# Mutations in a helical minibinder designed against Cas5/CasD

The target was the type I-E CRISPR-associated protein Cas5/CasD from Streptomycetaceae, and the binder was a 70-residue miniprotein.

Target sequence: MHTVLLRLSAPMQSWGTTSQWEERATTVRPTKSGVIGIVANALGYQLDDDLSALATLQFAVRADRPGRTAVDHQTAGGGHPAPATRIPSAYGAPRNLEPDPAGTLQANETATGRTTVLIIKQYVADAAFLAGLSTPDKDLAEEIAAALTRPARPLYLGRRSCPPAHPIYHSTTHLPPETWPEQIALLAEASDPHPQVWTETPPGPGTIASPEQVPTTFQERDHRLLHLELRRVRPATPQPPGGAA

Starting binder sequence: HFNLIEHFEKIVNYFKQEIEDSKDPQEKKLLKEEFEEEKEDMKFVYEYVKDKLSEEEKEKAKELFEKMDN

Computed backbone of the complex, before any changes:
């Protein structure tokens, strides 16, 4: 088993595709589709390229620093908000695979008779996550790790306005998603010594169904639900670089 | 290396170049609408984090936001 670990740490992140899921709804976390989108951008995938091989990766994410919700209320005068990006390039990345978390839209008439659209954009502020994508395919894991180190396009955490605060590539390990969350040390910016973990698993008793859909391209989704096991773990604290404690 | 304003400059340059290069009026319209949304997102994130930025970074941000309208 090979797991590529991604450090998703920034002042602002946006993972708002699960806006209507009420179970533990106050915890915002990276989604599998969002993390696959980061990898696809790093690999230089085009909008219509087949992402189904990336979608077979097994997902887990650990909330080392859960942060807090931040909300932006915007208006779109005379029209709807712009759709997700459609044009990949070396300098412009497609929006990560998150559907726009439009939230509650309220329409108001203007003096011209056009409807003003209210847009609610959710962010998580001051958060840090360790996400893992696991595969038995060593060559795929190495390709992903190389792409995250030298990405084809600028990477960002959900929205282009949300750049990472640290290099996204953390490490590659042989540990599977059932074990790496406990055995990989906490991130240096961690605030929770017993972080919550979501691990992709087959459906079963005590699992939750997430409305996250598995992408087939940047624009298309497979309608299967993602099933997750929730738990808490006690990873080791990080050692300071070059120092003995 | 975290550099918010340098990242924003790349976004702005991308959109300006793509809008200028587009030969399809419908694509150009969509790019302009998307750019307006990106501007609002960048301003929101900037306002949220600006107390953590250096004075040099804040000055660069003001210059960038002024240039986005031209």

The site on the target combined a nonpolar patch (Pro11, Met12, Val71, Tyr123, Pro163) with polar residues (Asp72, Gln74) and basic ones (Arg95, Lys121, Arg159, Arg160). The binder met it with an N-terminal loop and two helices. Every structure and outcome here was computed, so statements about binding describe modelled interfaces that were never tested experimentally. Each step mutated the parent, the best design up to that point, and was compared with it.

## Step 1: Val45His

Val45His, in helix 2, left predicted binding about the same, and the parent was kept. Valine had packed against the target's Met12 and Ser161. Histidine still touched Met12 and hydrogen-bonded to the Ser161 backbone, apparently an even exchange.

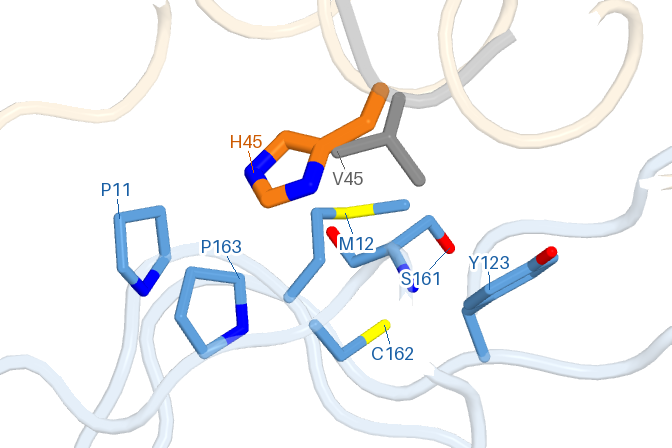
Val45His near the target's Met12 and Ser161, with the old side chain gray, the new one orange and target residues blue. Throughout, dashed lines are the polar contacts of just the one model drawn; the text goes by what most predictions agree on, which may be fewer bonds.

## Step 2: Leu30Phe, Glu37Asn and Asp41Leu

With Leu30Phe, Glu37Asn and Asp41Leu in helix 2, predicted affinity fell sharply, and the variant was discarded. It could not be placed reliably on the target. Leu30 had touched the target's Pro83, Glu37 had formed salt bridges with Arg95 and Lys121, and Asp41 had paired with Lys121 and Arg159 while hydrogen-bonding to Gln74. Removing acids from this basic surface was a plausible cause, although no mutation was isolated.

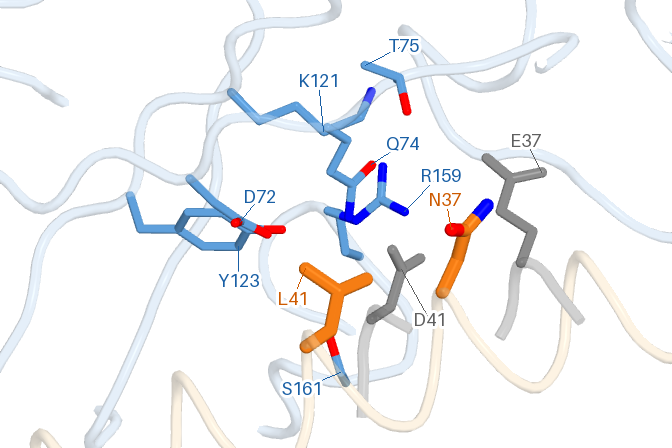
Asp41Leu and Glu37Asn near the target's Gln74, Lys121 and Arg159.

## Step 3: Phe15Tyr

Phe15Tyr, in helix 1, made no appreciable difference to predicted affinity and was not retained. Phenylalanine had rested against the target's Arg160, which tyrosine only grazed. The binder's Glu34 also lost its salt bridge to that arginine, and Val49 its contact with the target's Pro11, without evident cost.

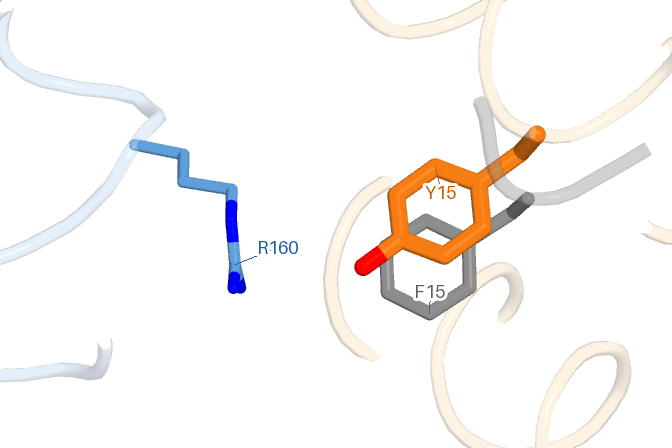
Phe15Tyr beside the target's Arg160.

## Step 4: Val45Met

The Val45Met variant was predicted to bind about as well as the parent, which stayed in place. The longer side chain kept the target's Met12 and Ser161 and also reached Pro11, while the binder shifted its position. As with histidine, there seemed to be room for a larger residue but no reward.

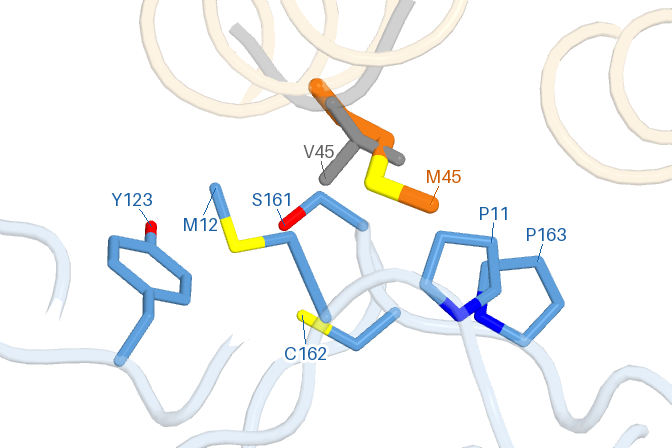
Val45Met among the target's Pro11, Met12 and Ser161.

## Step 5: Phe44Asn

Phe44Asn, in helix 2, weakened predicted binding and was rejected. The ring had lain against the target's Met12, Val71, Asp72 and Tyr123, whereas asparagine reached only Asp72, with a hydrogen bond. The binder's Asp41 also lost its bond to the target's Gln74, and Tyr48 its contact with Ala125. A small polar group probably could not replace the ring's broad nonpolar surface.

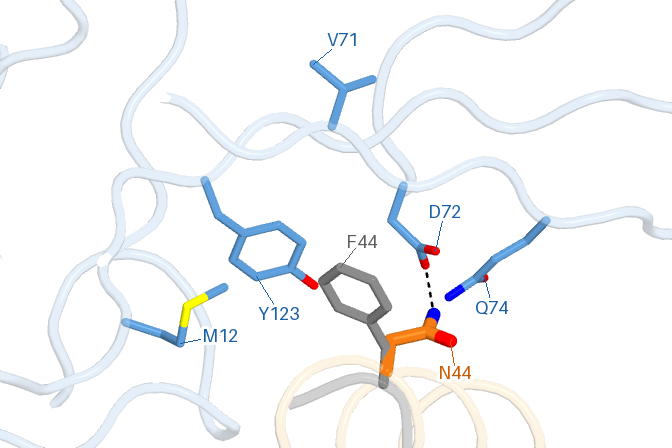
Phe44Asn with the target's Met12, Val71, Asp72 and Tyr123.

## Step 6: Tyr14Leu, Glu34Ala and Asp41Lys

Combining Tyr14Leu, Glu34Ala and Asp41Lys gave far weaker predicted binding, so the parent remained. No dependable binding position emerged. Tyr14 in helix 1 had touched the target's Tyr91, and Glu34 in helix 2 had paired with Arg86 and Arg160. Lysine at position 41 would have brought positive charge toward the target's Lys121 and Arg159, a likely but unisolated source of repulsion.

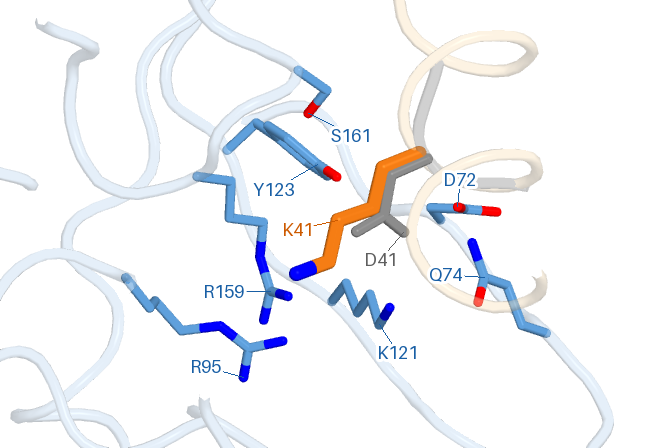
Asp41Lys, laid onto the parent's pose, near the target's Asp72, Lys121 and Arg159.

## Step 7: Leu31Trp

Predicted affinity held level with Leu31Trp, in helix 2, and the mutation was dropped. Leucine had only brushed the target's Arg86, while the larger tryptophan lay against Ile87 and Pro88. Extra packing on this loop appeared to add little.

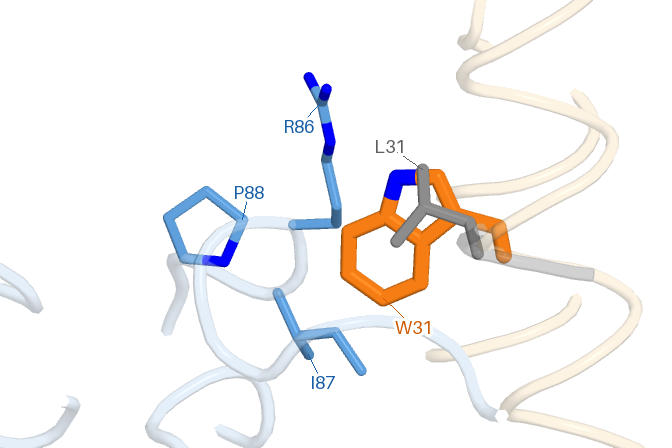
Leu31Trp beside the target's Arg86, Ile87 and Pro88.

## Step 8: Glu40Arg

Glu40Arg, in helix 2, strengthened predicted binding, and this variant became the parent. Glutamate had made only glancing contact with the target's Asp72 and Gln74. Arginine lay along Gln74 and hydrogen-bonded to it. The gain may have come from this closer contact, from replacing a negative charge near the target's Asp72, or from both.

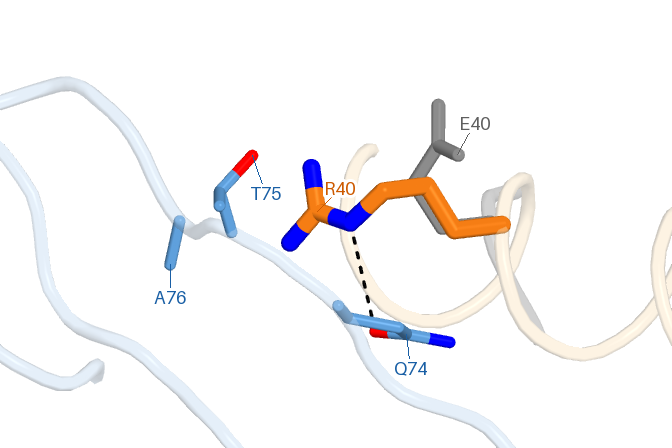
Glu40Arg near the target's Gln74, Thr75 and Ala76.

## Step 9: Glu37Tyr, Asp41Tyr and Phe44Ile

The variant carrying Glu37Tyr, Asp41Tyr and Phe44Ile was predicted to bind much worse and was set aside. Its placement on the target was uncertain. The tyrosines replaced acids that had both paired with the target's Lys121, and isoleucine removed the ring that had covered Met12 and Tyr123. Charge pairing and packing were probably disturbed together.

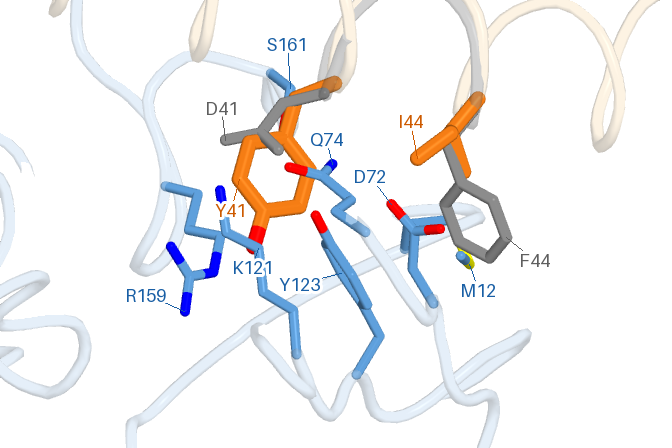
Asp41Tyr and Phe44Ile, laid onto the parent's pose, near the target's Met12, Lys121 and Tyr123.

## Step 10: Phe8Glu, Glu27Ser and Leu30Gln

Predicted affinity fell with Phe8Glu, Glu27Ser and Leu30Gln, and none was carried forward. In helix 1, Phe8 had packed against the target's Ser161, which glutamate scarcely reached. In helix 2, serine gave up Glu27's salt bridge to the target's Arg86, while neither residue at position 30 made lasting target contact. Either lost interaction could have contributed.

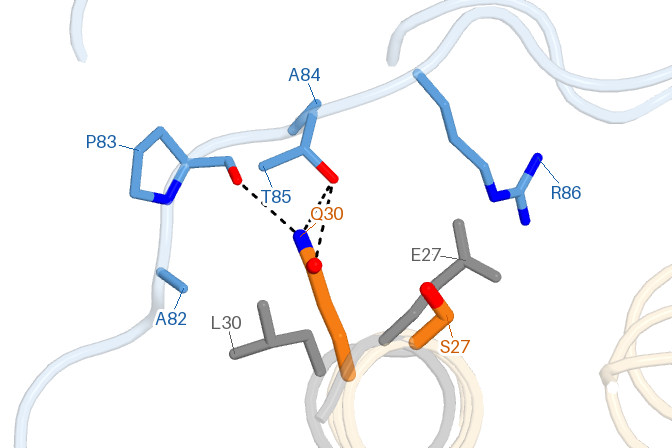
Leu30Gln and Glu27Ser beside the target's loop from Ala82 to Arg86.

## Step 11: Phe44Met

Phe44Met lowered predicted affinity, leaving the parent unchanged. Methionine preserved contact with the target's Met12, Asp72 and Tyr123 but missed Val71. Together with the asparagine result, this suggested that the position needed the breadth and rigidity of a ring as well as nonpolar character.

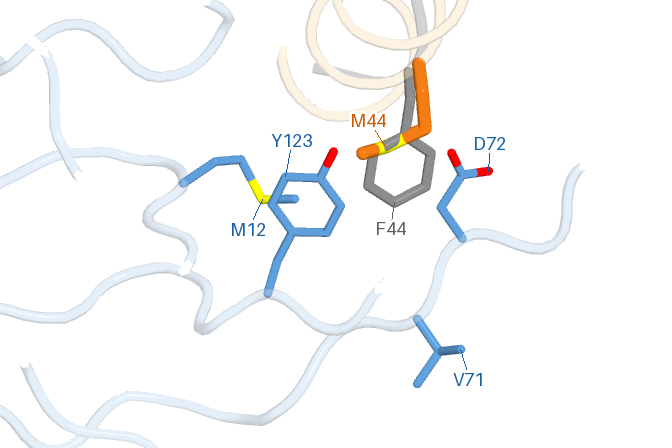
Phe44Met with the target's Met12, Val71, Asp72 and Tyr123.

## Step 12: Ile11Glu, Glu38Tyr and Lys52His

Ile11Glu, Glu38Tyr and Lys52His together left predicted binding essentially unchanged and were not adopted. In helix 1, Ile11 had packed against the target's Arg160; glutamate formed a salt bridge with it and hydrogen-bonded to Tyr156. In helix 2, Tyr38 gave up a salt bridge to that arginine but lay against it and Ser161, and His52 lost lysine's pairing with the target's Asp126. The new acid may have compensated for the one removed.

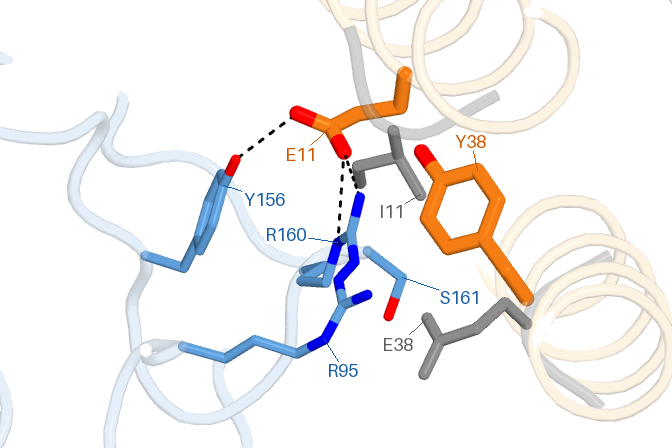
Ile11Glu and Glu38Tyr around the target's Tyr156, Arg160 and Ser161.

## Step 13: His7Ile

With His7Ile, in helix 1, predicted affinity was little altered, and the parent was kept. Isoleucine still packed against the target's Pro163 but could not reproduce histidine's hydrogen bond to the Arg160 backbone. That bond therefore seemed dispensable.

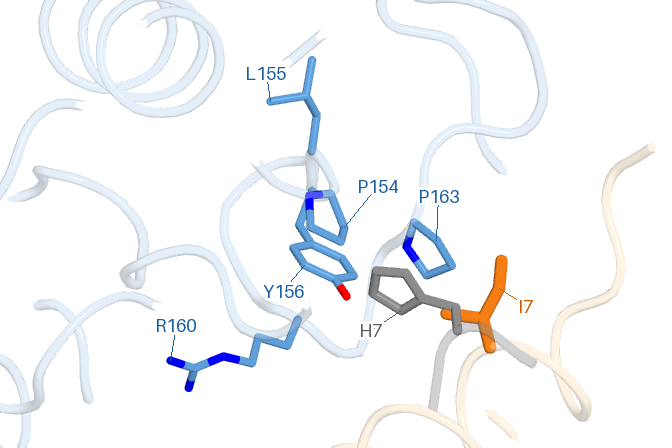
His7Ile near the target's Tyr156, Arg160 and Pro163.

## Step 14: Ile11Leu, Glu38Asp and Val49Leu

Ile11Leu, Glu38Asp and Val49Leu raised predicted affinity, and all three passed into the new parent. Leu11 packed against the target's Arg160, as isoleucine had. Asp38 kept the salt bridge to Arg160 and added one to the target's Arg95, and Leu49 in helix 2 extended valine's contact with the target's Pro11 to Met12. Elsewhere, the binder's Val45 reached the target's Tyr123, while Lys52 lost its pairing with Asp126. These conservative changes probably refined the fit, though none could be credited alone.

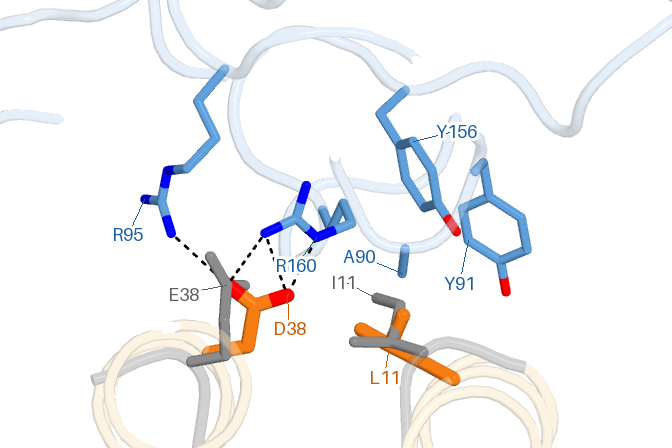
Glu38Asp and Ile11Leu near the target's Arg95, Tyr156 and Arg160.

## Step 15: Glu34Thr, Asp38Asn and Asp41Ala

Predicted binding was far weaker after Glu34Thr, Asp38Asn and Asp41Ala, which were discarded. The model found no convincing placement. Glu34 had paired with the target's Arg160, Asp38 with Arg95 and Arg160, and Asp41 with Arg95 and Lys121. None of the replacements was bulky, which pointed to lost negative charge rather than crowding.

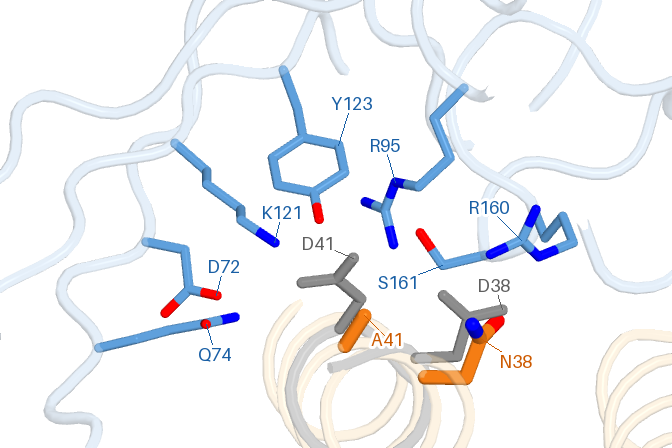
Asp41Ala and Asp38Asn, laid onto the parent's pose, near the target's Arg95, Lys121 and Arg160.

## Step 16: Leu4Phe, Leu31Asp and Arg40Lys

Leu4Phe, Leu31Asp and Arg40Lys caused a large fall in predicted affinity, and the parent stood. In helix 1, Phe4 added the target's Pro11 to leucine's contact with Pro163. Position 31 had no stable partner before or after, and Lys40 touched the target's Gln74 without arginine's hydrogen bond. The binder shifted, gaining contacts with the target's Pro154 and Leu155 but losing those of its Phe2, Val45 and Leu49 with Pro11, Tyr123 and Met12, respectively. This displacement may have explained the loss.

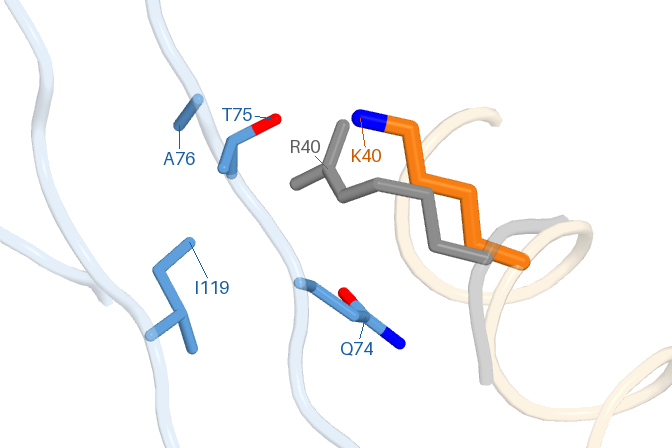
Arg40Lys near the target's Gln74, Ala76 and Ile119.

## Step 17: Arg40Lys

Arg40Lys alone left predicted binding comparable to that of the parent, which was retained. Lysine again packed against the target's Gln74 without hydrogen-bonding, and the binder's Asp41 lost its packing against the target's Lys121. A long, positive side chain thus seemed sufficient here. The previous fall probably arose from Leu4Phe, Leu31Asp or the mutations in combination.

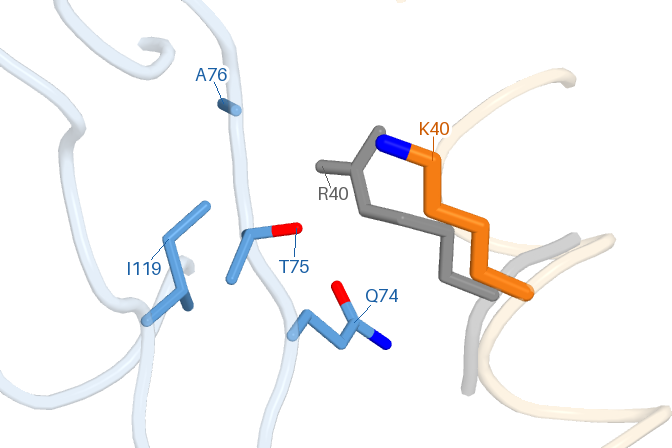
Arg40Lys with the target's Gln74, Thr75 and Ala76.

## Step 18: Phe2Leu, Phe15Lys and Val49's successor, Leu49Met

With Phe2Leu, Phe15Lys and Leu49Met, the design was predicted to bind worse and was not kept. In the N-terminal loop, Leu2 retained the target's Pro11, Pro163 and Ala165 but lost Pro164. Lys15 placed a positive charge near the target's Arg160, which phenylalanine had only skimmed, and Met49 kept Pro11 but lost Met12. Thinner packing and charge repulsion were both plausible causes.

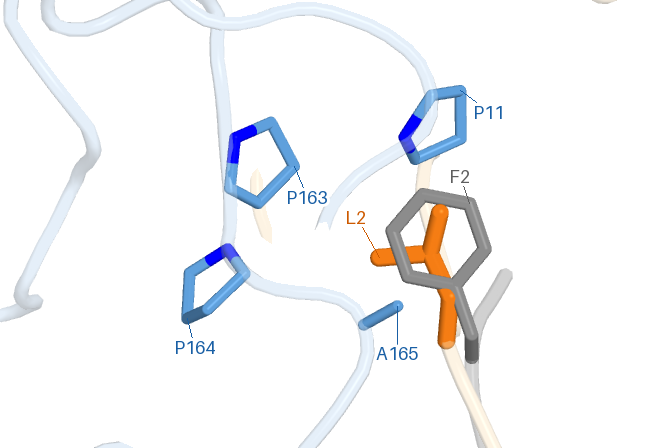
Phe2Leu against the target's Pro11, Pro163, Pro164 and Ala165.

## The final design

The best design was the parent formed in step 14, carrying Ile11Leu, Glu38Asp, Glu40Arg and Val49Leu. It was predicted to bind better than the starting design, through a confidently modelled interface.

Final binder sequence: HFNLIEHFEKLVNYFKQEIEDSKDPQEKKLLKEEFEEDKRDMKFVYEYLKDKLSEEEKEKAKELFEKMDN

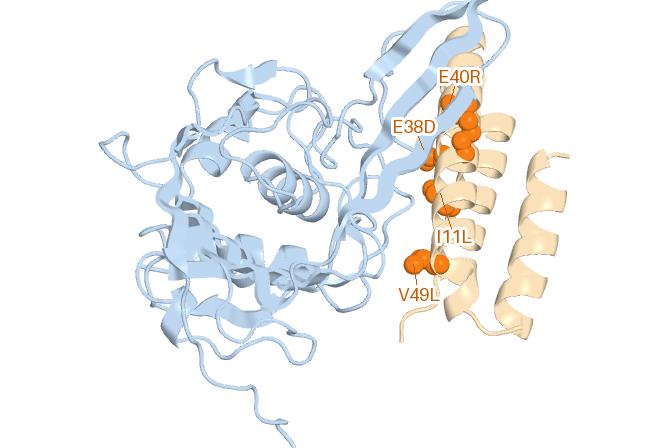
The final complex, with the target pale blue, the binder pale orange and the side chains that differ from the start as orange spheres.

## What the target wants from a binder

The predictions favored a row of acids on the binder's helix 2, at positions 34, 37, 38 and 41, facing the target's Arg95, Lys121 and Arg160. Every variant that replaced Asp41 lost its reliable placement, although each also removed another acid. The acid at 38 could be given up in a variant that gained one at 11. Position 40 favored arginine or lysine beside the target's Gln74.

The modelled nonpolar core rested on the binder's Phe44, against the target's Met12, Val71 and Tyr123, supported by Val45, Tyr48 and Leu49. Nearby, the binder's Phe2, Leu4 and His7 covered the target's Pro163, while Phe8 met Ser161 and Leu11 met Arg160. Binder positions 7, 15, 31 and 45 accepted the single substitutions tried without predicted gain.

The predictions argued against stripping several acids from helix 2 or replacing Phe44 with a smaller or more flexible residue. More tentatively, since the mutations came in groups, they disfavored positive charge facing the target's basic residues and changes that loosened packing around its Pro11 and Met12.